# A nanobody against a transketolase-like protein

A tyrosine on a β-strand, flanked by a short loop and a nearby helix, marks the site considered here. The target is a transketolase-like TK C-terminal-containing protein from *Mesomycoplasma ovipneumoniae*, possibly just one domain of it.

Target sequence: MDSAYYIYKTELAKINILASGSEVGLAKKLIDKLAQNQIFANLISVPILQNLVENSLLIKKLELQKLPIFAIEASNDPLWFKLATVQKFSGHFASGFGESAPGDIVYELKGFNVDYLFEKVLKFLENK

Starting nanobody: QVQLVESVGGLVQPGDSLRLSCAASGPKIRIYAMAWFRQVPGKEREFVSHISSDGSTDYADSVEGRFTISRDSAKRTVYLQMNTLAPEDTAAYYCAASLGYFYDPSDSVFYSSWGQGTLVTVSS

In silico complex, binder last:
């Protein structure tokens, strides 16, 4: 079983979107919104982050060095930042919540929604 | 931008056949897959069939054995042959195209181009 794999791959891609767990569904919607705005992206599922960042052959097989990397995960796992040694890197991650609202509302308020992520990706791509 | 134009649908009787076509126009960007989805008002759009650039096909369980997807790569056209039509096949049929590879052909978010839809009505 691969520790990371393409869910969607296009030759038009300008960015690699990496997501794990429940954020894969959110990342699919982000890909759709990006494409509607003529920005194409690959989507890579990362079920086992540690095994990806420790595997230089897998990193090369996925060609992660060729395009900017933007990662989405509703946790604060510092291992993601090892990918900054591979390519221009950013992401959207979360820490715990202190709010009493339903979990889906808090999740979106912490930026786990398509509109917020779309703007964050646009700002990321505008940096050289 | 790839544009998709479906053929005119129709009103048919149960047991009849109907063939839909969908032609892609616009920039000569490689189309990696073409698909058909359908939607009954008030319900979510559902997958019908998919054909990839390598010729592989997939079908929803509800249509397998009755519907056949095919394509003409030179004309950038996909066809849906619908046999043994039943009232539950009544829907707006949408053509879709993808500019990339993906694993689950029913995953509509990966189709970047969509037709306007064409109505198929099977009388009850």
């Amino acid at each position: 079983m691969d520790s990371a794999y393409y869910i969607y791959k296009t030759e038009l891609a300008k960015i690699n979107i990496l997501a794990s767990g429940s954020e894969v569904g959110l990342a699919k919607k982000l890909i759709d919104k990006l494409a509607q705005n003529q920005i194409f992206a690959n989507l890579i599922s990362v079920p086992i982050l540690q095994n990806l960042v420790e595997n230089s052959l897998l990193i090369k097989k996925l060609e992660l060095q060729k395009l900017p990397i933007f990662a989405i995960e509703a946790s604060n796992d510092p291992l993601w930042f090892k990918l900054a040694t591979v390519q221009k890197f950013s992401g959207h991650f979360a820490s715990g919540f202190g709010e009493s609202a339903p979990g889906d509302i808090v999740y979106e308020l912490k930026g786990f929604n398509v509109d917020y992520l779309f703007e964050k990706v646009l700002k990321f791509l505008e940096n050289k | 931008q790839v544009q998709l134009v479906e053929s005119v649908g129709g009103l048919v009787q149960p047991g009849d056949s109907l063939r839909l076509s969908c032609a892609a126009s616009g920039p000569k960007i490689r189309i990696y897959a073409m698909a058909w989805f359908r939607q009954v008002p008030g319900k979510e759009r559902e997958f019908v069939s998919h054909i990839s650039s390598d010729g592989s096909t997939d079908y929803a369980d509800s249509v397998e054995g009755r519907f056949t997807i095919s394509r003409d790569s030179a004309k950038r056209t996909v066809y849906l042959q619908m046999n043994t039509l039943a009232p539950e096949d009544t829907a707006a049929y949408y053509c879709a195209a993808s500019l990339g590879y993906f694993y689950d052909p029913s995953d509509s978010v990966f189709y970047s181009s969509w037709g306007q839809g064409t109505l198929v009505t099977v009388s009850s």

Every structure and every effect on binding described here is a computational prediction, not a measurement. Numbering runs sequentially along each chain and follows no antibody scheme. Each variant is built on and compared with the template, the best design up to that point. Substitutions are always in the nanobody, and in its CDR3 loop unless stated otherwise.

## 1. G100->F + Y103->M

G100 lightly brushes target Y8, K9 and T10, while Y103 grazes target Y6 and I7. The variant ranks far worse, and the template stays. No reliable binding pose emerges. A phenyl ring may not fit where glycine lies along the target, but the two substitutions cannot be judged separately.

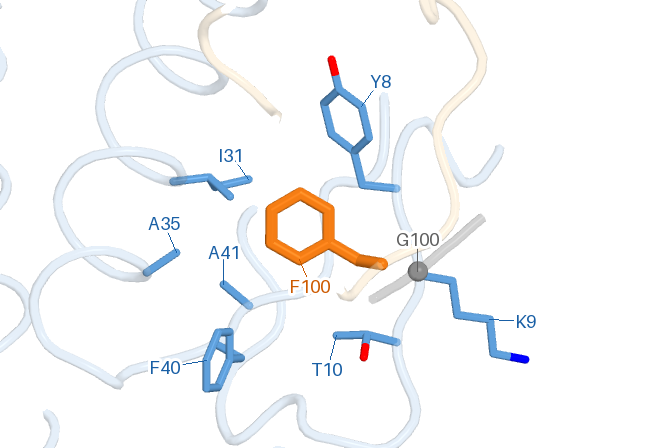
G100->F near target Y8, K9 and T10, with the old side chain gray, the new one orange and target residues blue. Only one of the repeated predictions is pictured each time, with dashes for its possible hydrogen bonds; the text follows the consensus of the predictions, so the two can differ.

## 2. G100->N + F110->S

G100 skims target residues 8 to 10, and F110 packs against target I7, Y8 and K28. The predicted effect is strongly negative, with no convincing complex, so both are discarded. Serine cannot replace a ring's nonpolar surface, and asparagine may crowd position 100.

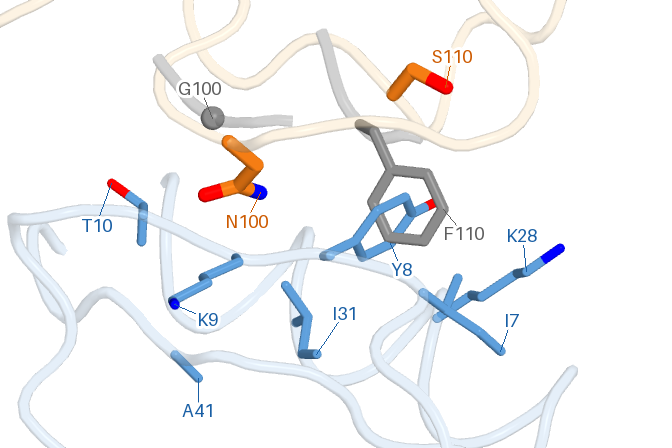
F110->S + G100->N with target I7, Y8, K9, T10 and K28.

## 3. G100->L

Only the glycine beside target Y8, K9 and T10 changes. This variant is predicted to bind much worse and is dropped. Its pose is uncertain. Glycine has no side chain and adopts backbone angles that other residues resist, so its sparse contacts may reflect a tight fit with no room to fill.

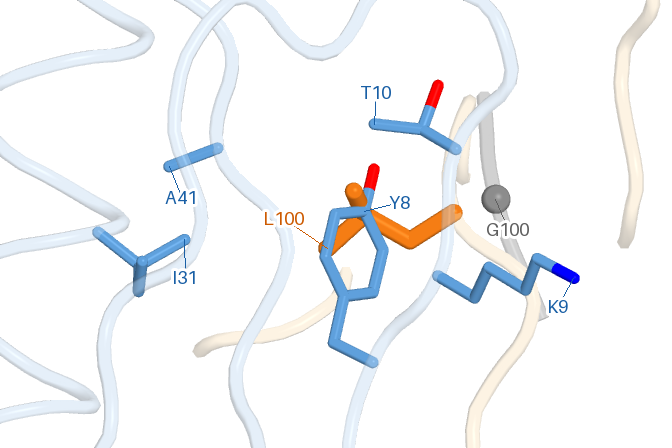
G100->L laid onto the template's pose, near target Y8, K9, T10 and I31.

## 4. F102->M + F110->Q

F102 rests on target Y8, which F110 also touches along with target I7 and K28. A much weaker binder is expected, and the template is unchanged. The nanobody finds no dependable placement. Flexible chains replace both rings, and polar glutamine seems particularly ill suited to a nonpolar patch.

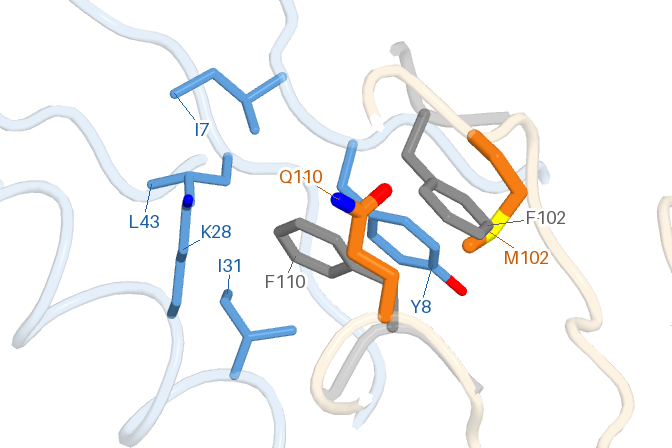
F110->Q + F102->M laid onto the template's pose, beside target I7, Y8 and K28.

## 5. F102->G + F110->D

The same two phenylalanines, both in contact with target Y8, are replaced. The variant ranks far below the template and is set aside. No pose can be trusted. Aspartate might seem a partner for target K28, but burying its charge beside target I7 and Y8 is probably costly.

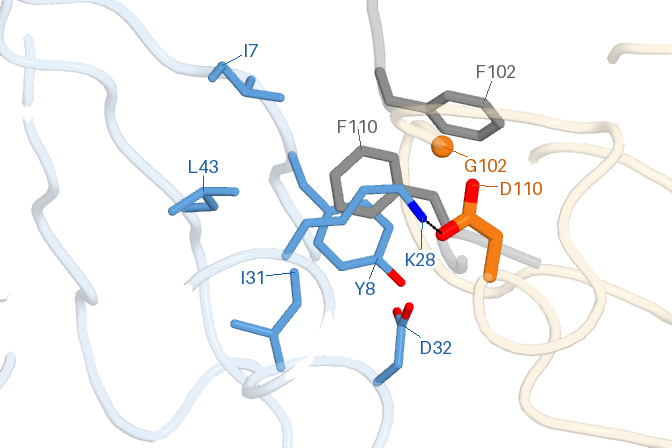
F110->D + F102->G with target I7, Y8, K28 and I31.

## 6. Y101->E + Y103->V + F110->E

Y101 forms a backbone-to-backbone hydrogen bond with target K9, Y103 grazes target Y6 and I7, and F110 lies on target I7, Y8 and K28. Predicted binding is much worse, so none is kept. The complex is poorly defined. Glutamate could in principle preserve the backbone bond at 101, making the lost packing at 110 a plausible, unproven cause.

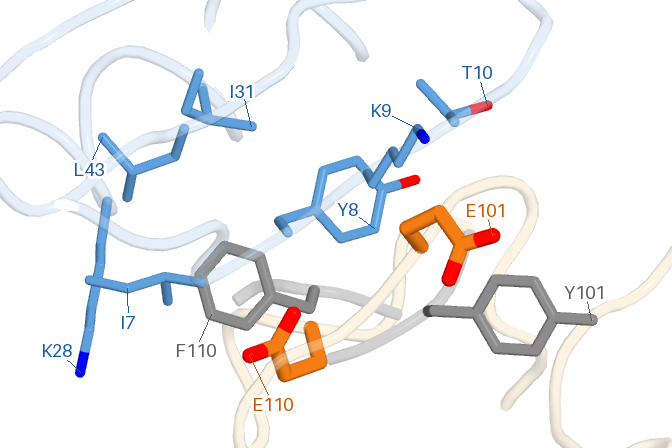
Y101->E + F110->E laid onto the template's pose, near target I7, Y8, K9 and K28.

## 7. Y103->R

Y103 makes only glancing contact with target Y6 and I7. With arginine, the design ranks better and becomes the template. R103 packs against target Y5 and hydrogen-bonds to the backbone of target Y6. Its long chain and hydrogen-bond donors probably let it engage a stretch of strand that tyrosine hardly uses.

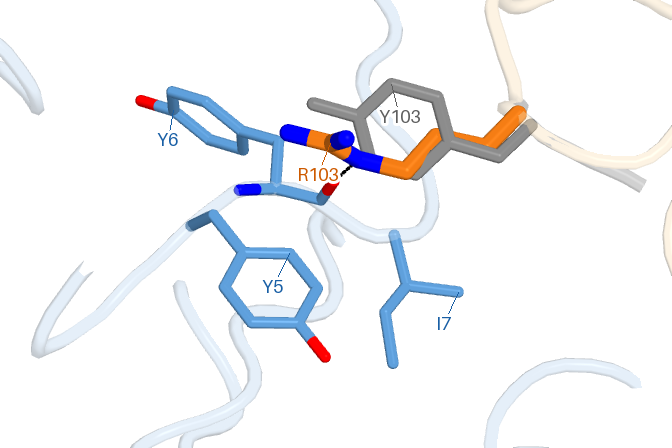
Y103->R beside target Y5, Y6 and I7.

## 8. L99->Y + R103->G

L99 hydrogen-bonds through its backbone to target T10 and packs against target L12 and F40. R103 engages target Y5 and Y6. The predicted effect is large and negative, and the template is retained. No credible pose remains. Tyrosine may be too bulky for leucine's place, while glycine gives up the arginine's packing.

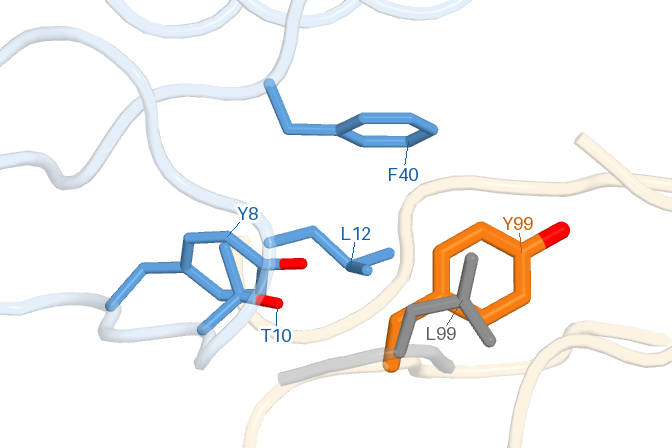
L99->Y with target Y8, T10, L12 and F40.

## 9. V109->A

V109 sits against K28 and D32 on the target's helix. The variant is expected to be a weaker binder, so valine stays. A109 still touches target K28 but not D32, and nanobody Y32, in CDR1, stops packing on target E11. The smaller side chain may support the loop less well against the helix.

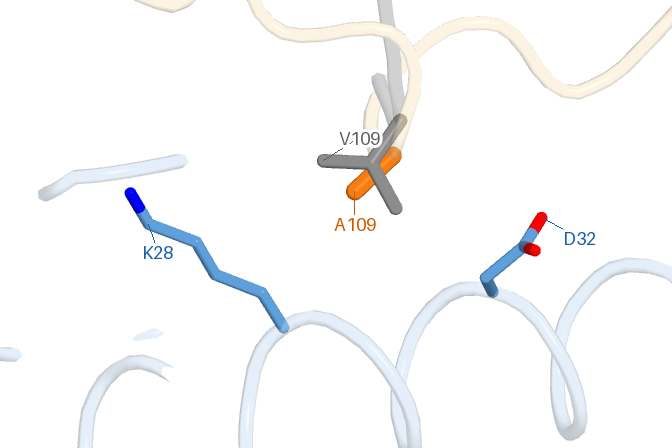
V109->A facing target K28 and D32.

## 10. R103->V + P105->G

R103 contacts target Y5 and the Y6 backbone, whereas P105 has no lasting target contact. The pair ranks worse and is not adopted.

V103 packs on target Y6, I7 and K9 and pairs its backbone with I7, while G105 makes no stable contact. Y101 gains packing on target K9, and F102 on target I7 and K28. However, nanobody Y32 loses its hydrogen bond and packing with target E11, and V109 leaves target K28. These losses, or the flexibility that comes with removing proline, may outweigh the gains.

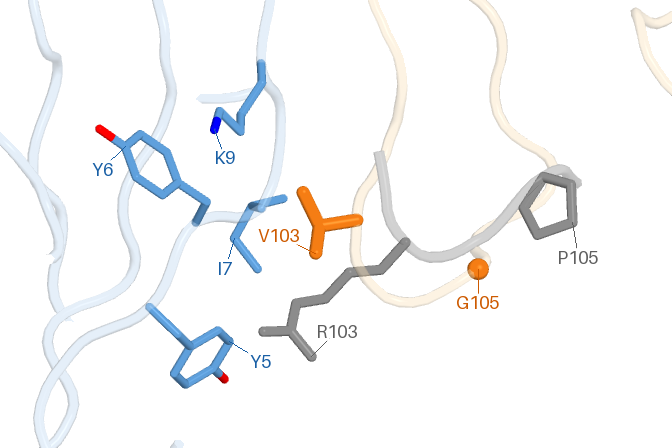
R103->V + P105->G with target Y5, Y6, I7 and K9.

## 11. F102->N + V109->T

F102 packs on target Y8, and V109 on target K28 and D32. This variant is predicted to bind better and takes over as the template.

N102 only brushes target I7 and Y8, and T109 keeps the K28 contact. R103 trades its bond to target Y6 for packing and a backbone-to-backbone hydrogen bond with target I7. Y101 gains packing on target K9, while nanobody Y32 lets go of target E11. The loop may settle more favorably along the strand, though neither substitution can be credited alone. The ring at 102 appears dispensable, which points toward F110 in variants 4 and 5.

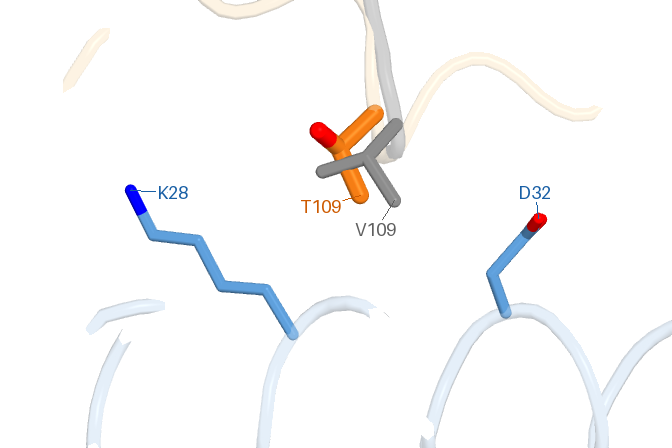
V109->T beside target K28 and D32.

## 12. Y32->I + A33->G + S98->I

Nanobody Y32 and A33, both in CDR1, have no persistent target contact in this template, and S98 just reaches target Y8. The predicted effect is positive, and all three pass into the new template.

I98 packs against target Y8, I32 and G33 of the nanobody form no stable contacts, and Y101 loses its packing on target K9. A branched hydrocarbon against the tyrosine ring is the most direct explanation, although the CDR1 substitutions could help indirectly.

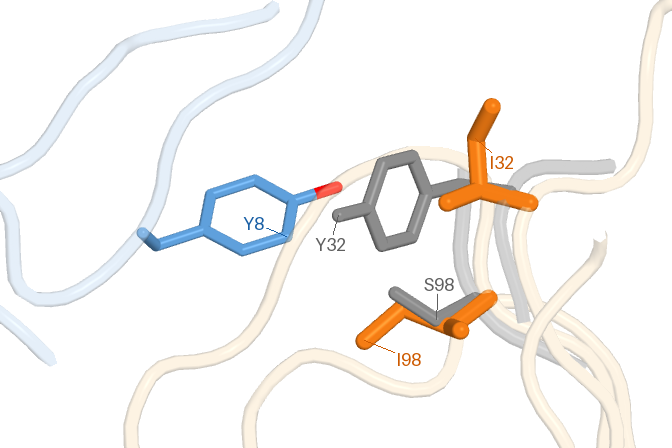
S98->I + Y32->I with target Y8.

## 13. L99->F + R103->L + T109->I

L99 contacts target T10 and L12, R103 lies along target Y5 and I7, and T109 touches target K28. The result ranks much worse, leaving the template in place. No well-defined complex forms. As in variant 8, a ring at 99 accompanies the loss of arginine, so their effects remain entangled.

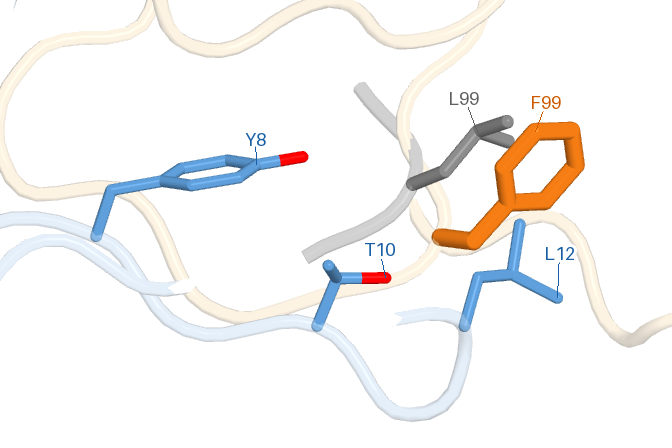
L99->F near target Y8, T10 and L12.

## 14. G100->W + Y101->D

In this template, G100 hydrogen-bonds through its backbone to target Y8, and Y101 pairs with the backbone of target K9. The variant is expected to be a far weaker binder and is rejected. Its placement is unreliable. Tryptophan probably pushes the chains apart, and aspartate is a poor former of strand-like structure.

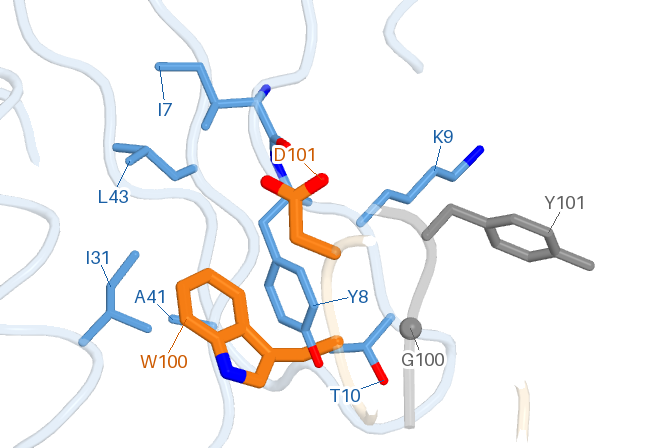
G100->W + Y101->D laid onto the template's pose, near target Y8, K9, T10 and I31.

## 15. G100->M

The glycine bonded to target Y8 is replaced on its own. Binding is predicted to be far worse, so glycine remains. Again there is no trustworthy pose. Even a flexible, unbranched side chain seems not to fit, in agreement with variant 3.

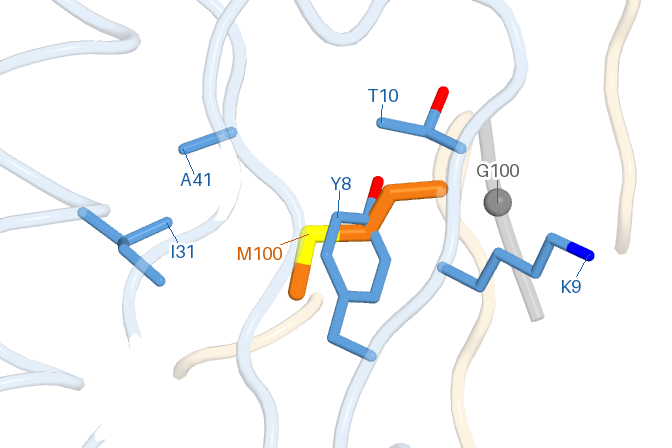
G100->M laid onto the template's pose, beside target Y8, K9, T10 and I31.

## 16. D107->S + F110->M

D107 forms a salt bridge with target K28, and F110 packs among target I7, Y8, K28 and I31. The predicted effect is sharply negative, and neither is carried forward. The pose is no longer dependable. Serine removes the charge pairing, and methionine, though nonpolar, lacks a flat ring. Either loss could be responsible.

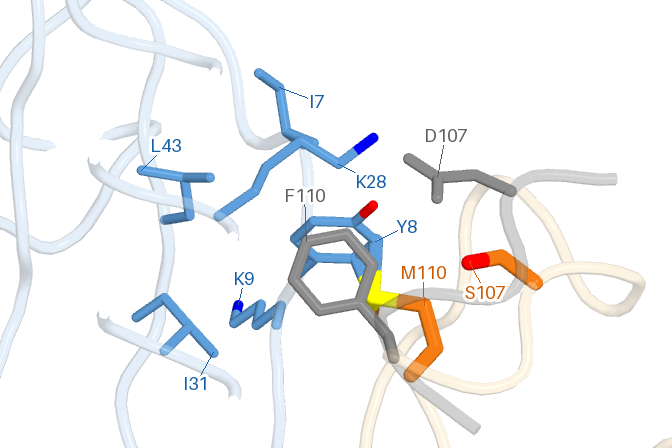
F110->M + D107->S with target I7, Y8, K28 and I31.

## 17. D58->E + R103->I + T109->G

D58, in CDR2, has no regular contact with the target. R103 engages target Y5 and I7, and T109 rests on target K28. This combination ranks far worse, and the template holds. No convincing arrangement is found. Shortening both contacting side chains probably matters more than the conservative CDR2 substitution.

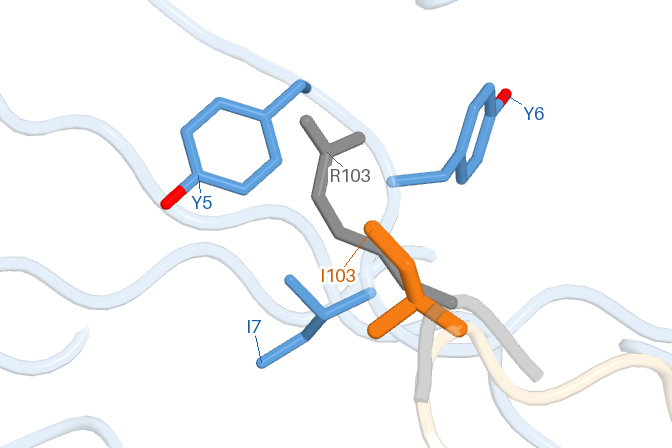
R103->I beside target Y5, Y6 and I7.

## 18. I98->F + G100->Y

Both old residues meet target Y8, I98 by packing and G100 by a backbone hydrogen bond. The variant is predicted to bind much worse and is not kept. It has no reliable pose. Losing glycine could explain this by itself, so little is learned about phenylalanine at 98.

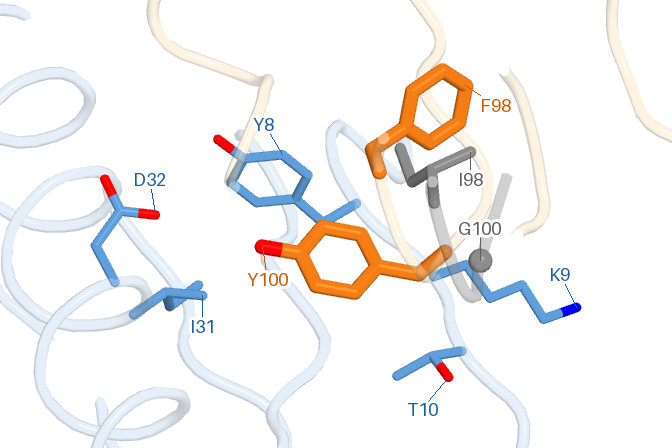
G100->Y + I98->F with target Y8, K9, T10 and I31.

## The resulting design

The best design overall is variant 12, which carries Y32->I + A33->G + S98->I + F102->N + Y103->R + V109->T. It ranks far better than the starting nanobody, and its interface is predicted with confidence.

Final sequence: QVQLVESVGGLVQPGDSLRLSCAASGPKIRIIGMAWFRQVPGKEREFVSHISSDGSTDYADSVEGRFTISRDSAKRTVYLQMNTLAPEDTAAYYCAAILGYNRDPSDSTFYSSWGQGTLVTVSS

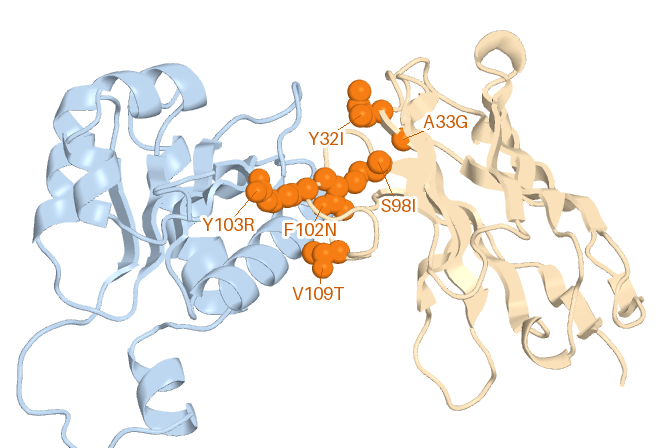
The whole final complex, with the target pale blue, the nanobody pale orange and side chains that differ from the start as orange spheres.

## What this target wants from a binder

The predictions favor a CDR3 that lies close along the target's strand and adjoining loop. Nanobody L99, G100, Y101 and R103 use their backbones to hydrogen-bond with target T10, Y8, K9 and I7, respectively. Glycine at 100 is the clearest preference, since every variant replacing it loses a reliable pose, including those that change nothing else.

Around this backbone, the predictions favor isoleucine at 98 against target Y8, leucine at 99 against target L12, and phenylalanine at 110 among target I7, Y8, K28 and I31. Arginine at 103 reaches target Y5, while target K28 is met by aspartate at 107 and a small branched residue, such as threonine, at 109. Position 102 can do without a ring. Of these choices, only the arginine and the preference for valine over alanine at 109 rest on single substitutions.

The predictions argue against any side chain at 100 and against shrinking 109. Less certainly, because other substitutions accompany them, they also disfavor rings at 99, acidic residues at 101, loss of the charge at 107, and small, polar or flexible replacements for the ring at 110.